Substitutions in a nanobody against a Moraxellaceae glycosyltransferase

The target was a glycosyltransferase family 25 protein from Moraxellaceae. The site lay across helices and adjoining loops, where hydrophobic side chains sat among polar and charged ones. All structures and outcomes here are computed predictions, plausible but untested by experiment.

Target sequence: MLHIYIISLKQDIERRQAISKSLENLGLKFIFIDAIYGKELSEDFIKITRDKSRGGILNRGFSATPGEIGCTLSHLKAYQDILDKHIDWACILEDDVILDERFETFIRTFQATELDPTSLYILGGQIDVSKDKIVKSIKNITVVGGQKFSKTIKSEGFIYGTCCYLMSSCLAEKLITLSQVNFIVADDWQYLVGNDVIQKIYLSEFVDHPSGHSNKSRLKKERELAALNKVSINP

Starting nanobody (VHH, 117 residues): EVQLVESGGGLVQPGRSLTLSCAASGFAIFIYEMGWYRQAPGKQRELVAAIGRFGITYADSVKGRFTISRDNAKNSIYLQMNSLRPEDTALYYCAAKAIWSDSYQYWGQGTQVTVSS

Residues were numbered sequentially along each chain, not by an antibody scheme. The starting binder met the target through CDR1 (Ala28, Phe30, Ile31, Tyr32), CDR2 (Arg53, Phe54) and CDR3 (Ile99, Trp100). Each candidate was built on the current lead and compared with it.

The first candidate, R53P/F54I in CDR2, was a better predicted binder and became the current lead. Arg53 had rested against target Ile36, Leu41 and Phe45, with a backbone hydrogen bond to Ser42. Proline kept the Phe45 contact and added to the backbone bonding with Ser42, perhaps by stiffening the loop. Phe54 had lain against target Glu40 and Leu41, whereas isoleucine only grazed Glu40 and Ser42. Binder Ile99 also traded target Phe45 for Ile36. Neither substitution could be credited alone.

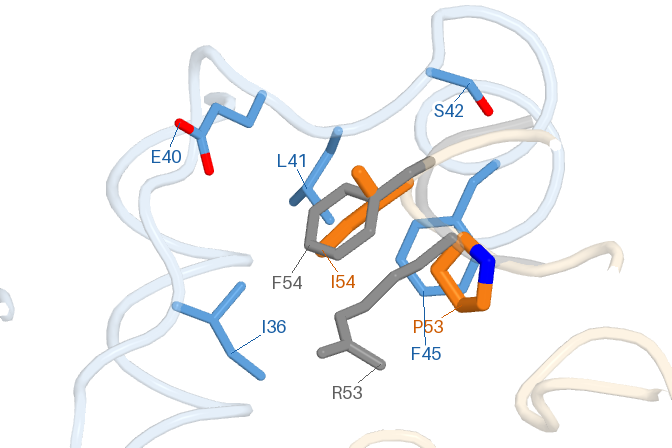
R53P/F54I near target Ile36, Glu40, Leu41, Ser42 and Phe45, with old side chains gray, new ones orange and target residues blue. Only one of the repeated predictions is pictured each time, with dashes for its possible hydrogen bonds; the description keeps to bonds found in a majority of the models.

F30E in CDR1 ranked far lower. The phenylalanine had packed against target Ile48 and Lys52, and with glutamate the binder could not be placed reliably. A carboxylate was probably a poor replacement for a ring covering nonpolar surface, even with a lysine nearby.

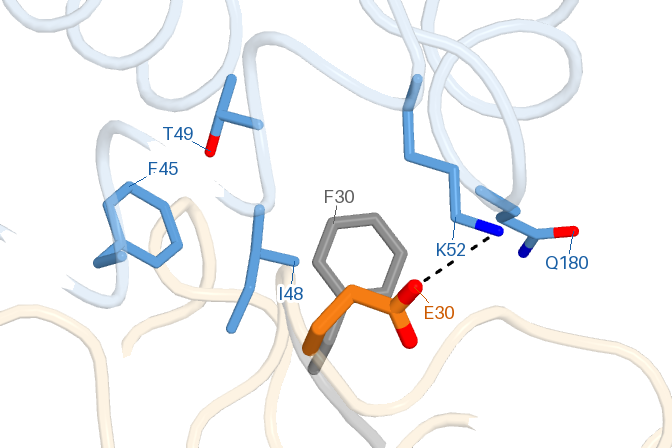
F30E beside target Phe45, Ile48, Thr49 and Lys52.

With P53Q/W100Q, the candidate came out far behind in the prediction. The pair removed the CDR2 proline at target Ser42 and Phe45, along with the CDR3 indole that had contacted target Leu73, Leu76, Lys77, Gln80 and Ile176 and hydrogen-bonded to Gln80. No dependable pose emerged. Flexible, polar glutamines may have supplied too little packing, but their separate effects were unresolved.

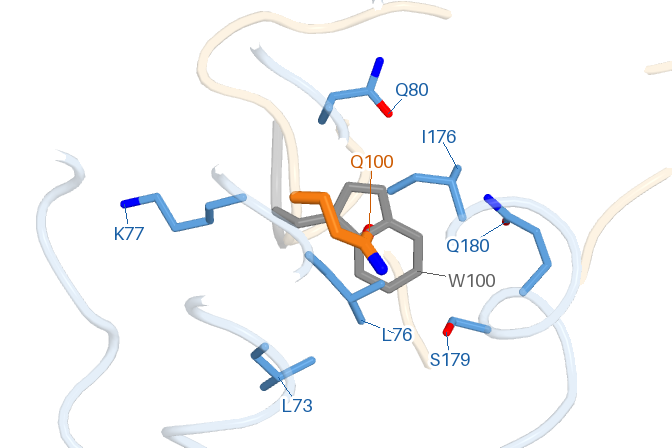
W100Q near target Leu76, Lys77, Gln80 and Ile176, with the variant laid onto the earlier design's pose.

I31R in CDR1 gave a much poorer predicted binder. Isoleucine had leaned on target Phe45, while the arginine variant had no well-defined placement. The likely difficulty was accommodating a long, charged side chain against a hydrophobic patch.

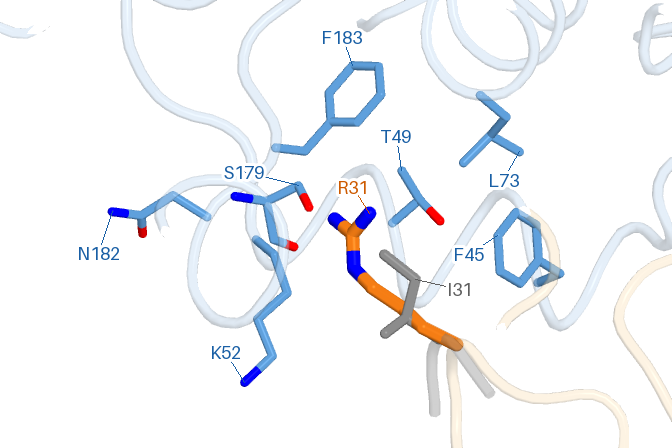
I31R among target Phe45, Thr49, Lys52, Leu73 and Phe183.

I31Y, at the same position, ranked about level, and the current lead was retained. Tyrosine preserved the contact with target Phe45 and reached Ser179, but binder Trp100 lost its hydrogen bond to target Gln80. The position apparently had room for a large uncharged side chain, and the gain and loss may have offset each other.

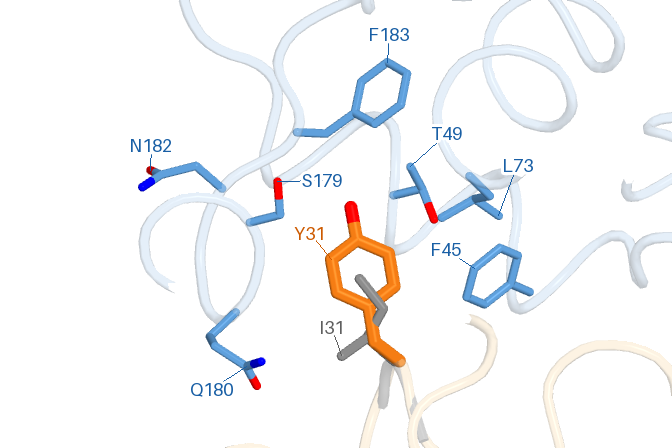
I31Y with target Phe45, Leu73, Ser179 and Gln180.

The modelled interface deteriorated sharply with I99L in CDR3. Isoleucine had touched target Ile36 and Leu73, and the leucine variant could not be positioned with confidence. The two side chains share size and nonpolar character, so shape was the probable cause: leucine branches one carbon farther from the backbone.

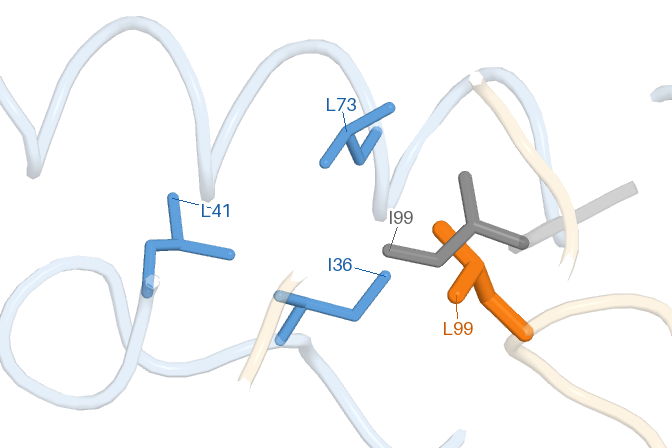
I99L beside target Ile36, Leu41 and Leu73.

W100D in CDR3 left the ranking essentially unchanged and was not carried forward. The broad tryptophan contact gave way to a salt bridge with target Lys77 and a close approach to the like-charged Asp34. The binder shifted, so that its Gly26 backbone hydrogen-bonded to target Gln80 and its Phe30 left target Lys52 for Phe45 and Leu73. Binder Ile31 and Ile99 lost those two partners, respectively. The new arrangement seemed to compensate for the missing indole.

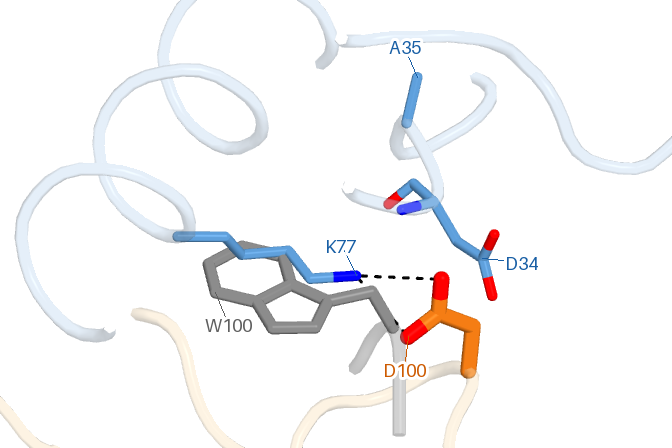
W100D near target Asp34, Ala35 and Lys77, with the old binder laid onto the new pose.

The P53M candidate ranked lower. Proline in CDR2 had combined backbone hydrogen bonding to target Ser42 with packing against Phe45, and methionine yielded no reliable pose. Hydrophobicity alone thus appeared insufficient, possibly because a flexible side chain did less to hold the loop in shape.

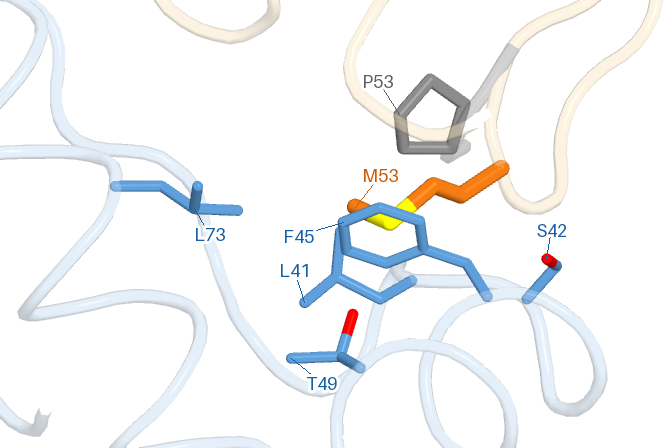
P53M near target Leu41, Ser42 and Phe45, with the variant superimposed on the earlier design's pose.

F30M/S101G, spanning CDR1 and CDR3, came out behind in the prediction. In a shifted pose, Met30 lay against target Leu73 instead of Ile48 and Lys52, and Gly101 lost the faint contact that serine had made with target Gln80. Binder Ile31 moved from target Phe45 to Leu76 and Gln80, which binder Tyr32 also reached, while binder Ile99 and Trp100 both left target Leu73. Either the lost ring or a looser CDR3 could have contributed.

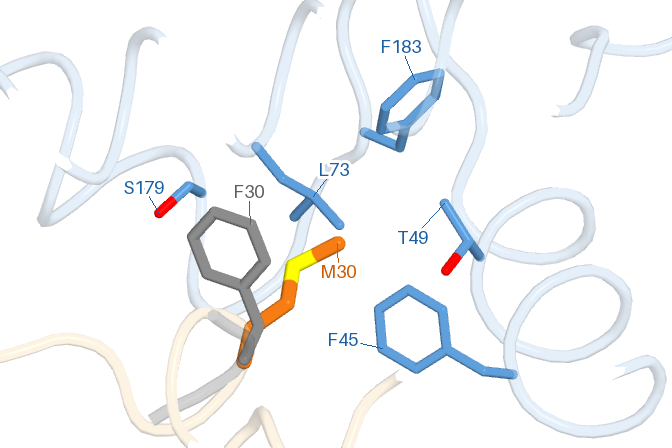
F30M near target Phe45, Leu73 and Phe183, with the old binder superimposed on the new pose.

Combining F30I/D102S produced a far poorer predicted binder, whose placement was uncertain. Isoleucine replaced the CDR1 ring that had met target Ile48 and Lys52, and serine replaced a CDR3 aspartate at the fringe of target Lys77. Shorter hydrophobic reach and lost charge attraction were both plausible causes, but were not separated.

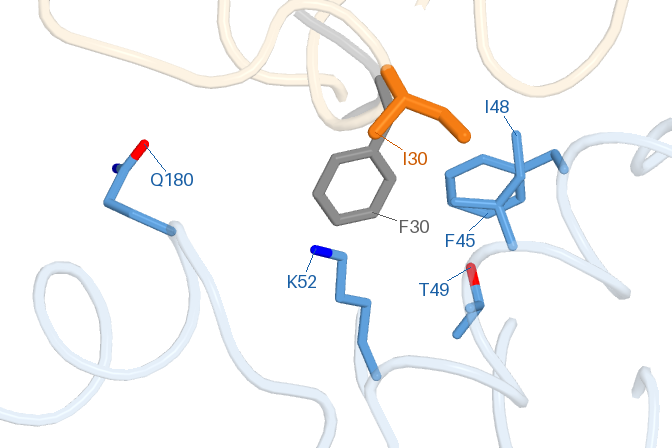
F30I beside target Ile48, Thr49 and Lys52, with the variant laid onto the earlier design's pose.

With S101Q in CDR3, the modelled interface deteriorated. Serine had only brushed target Gln80, and glutamine found no steady partner. The binder nevertheless moved: its Phe30 gained target Phe45 as its Ile31 lost it, and its Ile99 and Trp100 came away from target Leu73. This suggested that the serine mattered indirectly, through loop conformation.

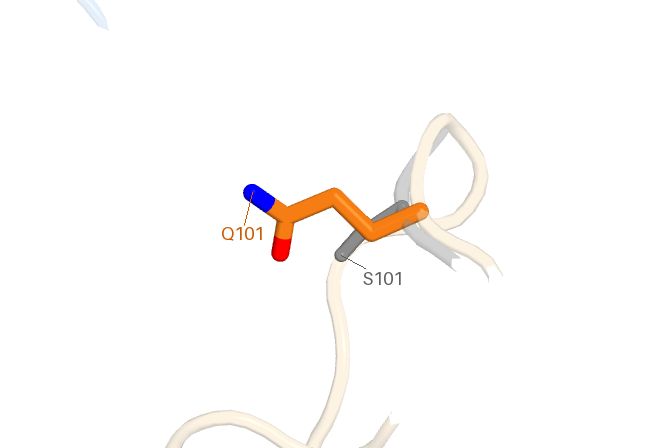
S101Q with the old binder laid onto the new pose and no target residue near enough to draw.

I31V/P53L, in CDR1 and CDR2, fell far behind in the prediction. Both original residues had contacted target Phe45, and the proline backbone had also bonded to target Ser42. Shortening one side chain while freeing the backbone at the other may have disturbed this shared patch, although no trustworthy pose was available to assign the loss.

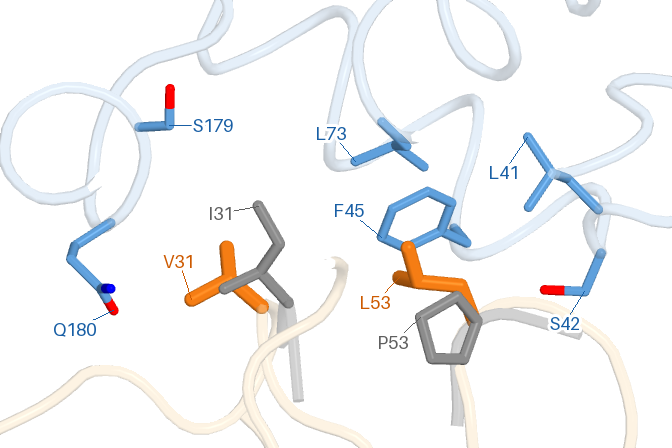
I31V/P53L around target Ser42, Phe45 and Leu73, with the variant overlaid on the earlier design's pose.

I99V in CDR3 ranked higher and was carried forward in the current lead. Valine stayed against target Leu73 but gave up Ile36, and binder Trp100 lost its own contact with Leu73. These losses did not explain the improvement. Taken with the leucine result, it suggested a preference for a compact side chain branched at the beta carbon.

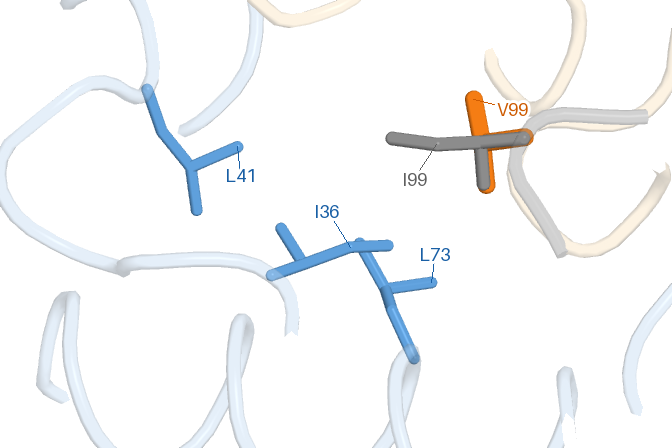
I99V next to target Ile36, Leu41 and Leu73.

The F30E/W100T candidate ranked much lower, and its pose shifted. In the current lead, Phe30 had covered target Ile48, Thr49 and Lys52, of which glutamate kept only Ile48. Threonine retained target Leu76 and Lys77 but lost the tryptophan's reach to Gln80, Ile176, Ser179 and Gln180, including the Gln80 hydrogen bond. Because F30E alone had been very damaging earlier, the cost of W100T remained unclear.

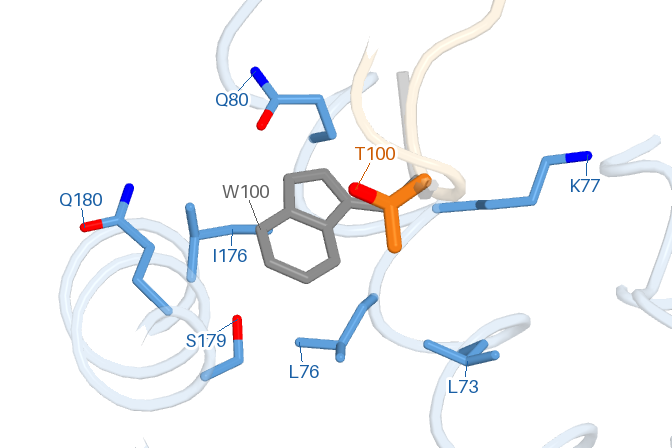
W100T facing target Leu76, Lys77, Gln80 and Ile176.

P53I in CDR2 came out about even in the prediction, so proline stayed. Isoleucine maintained the backbone bonding to target Ser42 and the Phe45 contact while adding Ile36 and Leu41, and binder Ile31 gained target Gln180. The extra packing brought no clear benefit. Beta branching restricts the backbone, which might explain why isoleucine matched proline where methionine had not.

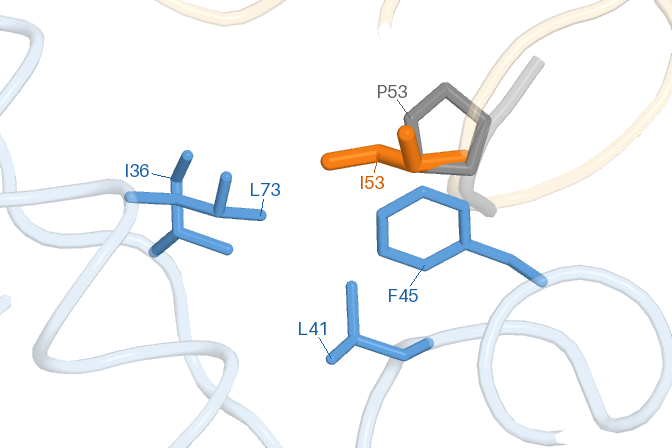
P53I among target Ile36, Leu41, Phe45 and Leu73.

With I54Y in CDR2, the modelled interface improved, and the candidate became the current lead. Isoleucine had rested on target Glu40 alone, whereas tyrosine extended to Leu41, as the starting phenylalanine had. An aromatic ring probably covered this edge of the site more fully, with a hydroxyl compatible with its polar surroundings.

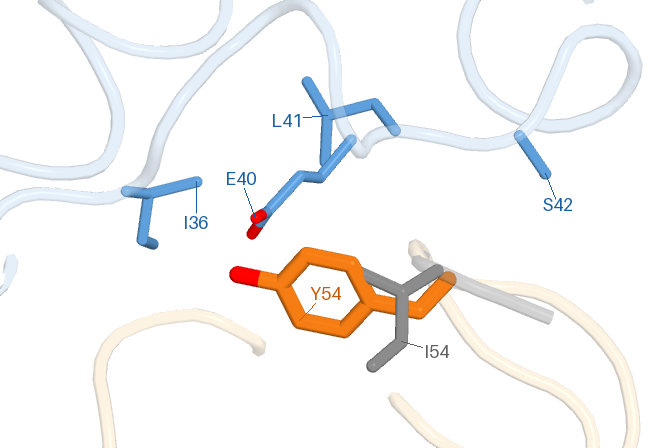
I54Y alongside target Ile36, Glu40, Leu41 and Ser42.

The best design overall carried R53P/F54Y/I99V relative to the start. It was a far better predicted binder than the starting nanobody, although its interface was modelled with only moderate confidence.

Final sequence: EVQLVESGGGLVQPGRSLTLSCAASGFAIFIYEMGWYRQAPGKQRELVAAIGPYGITYADSVKGRFTISRDNAKNSIYLQMNSLRPEDTALYYCAAKAVWSDSYQYWGQGTQVTVSS

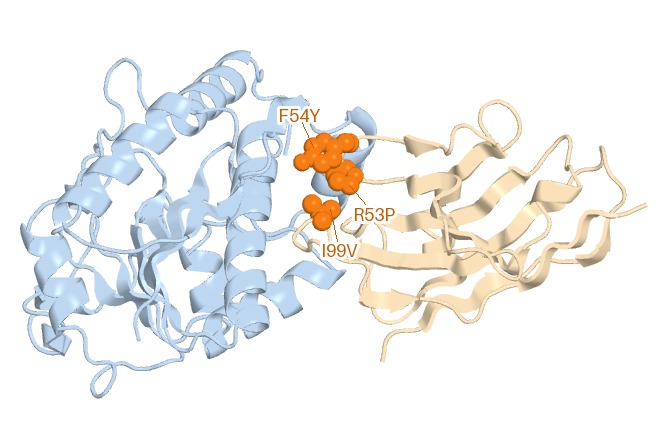
The whole final complex, with the target pale blue, the binder pale orange and the side chains that differ from the start as orange spheres.

Against this target, the predictions favored a largely hydrophobic face spread over all three CDRs. In CDR1, they favored phenylalanine at position 30, against target Ile48, Thr49 and Lys52, and an uncharged isoleucine or tyrosine at 31, against target Phe45. In CDR2, they preferred a conformationally restricted proline or isoleucine at 53, its backbone bonded to target Ser42, and tyrosine at 54, over target Glu40 and Leu41. In CDR3, compact valine at 99 suited target Phe45 and Leu73, while tryptophan at 100 spanned target Leu76, Lys77, Gln80 and Ile176, though aspartate had ranked similarly in a different pose. The predictions argued against glutamate at binder position 30, arginine at 31, methionine at 53 and leucine at 99, and against glutamine at 101, even though that position made little direct contact.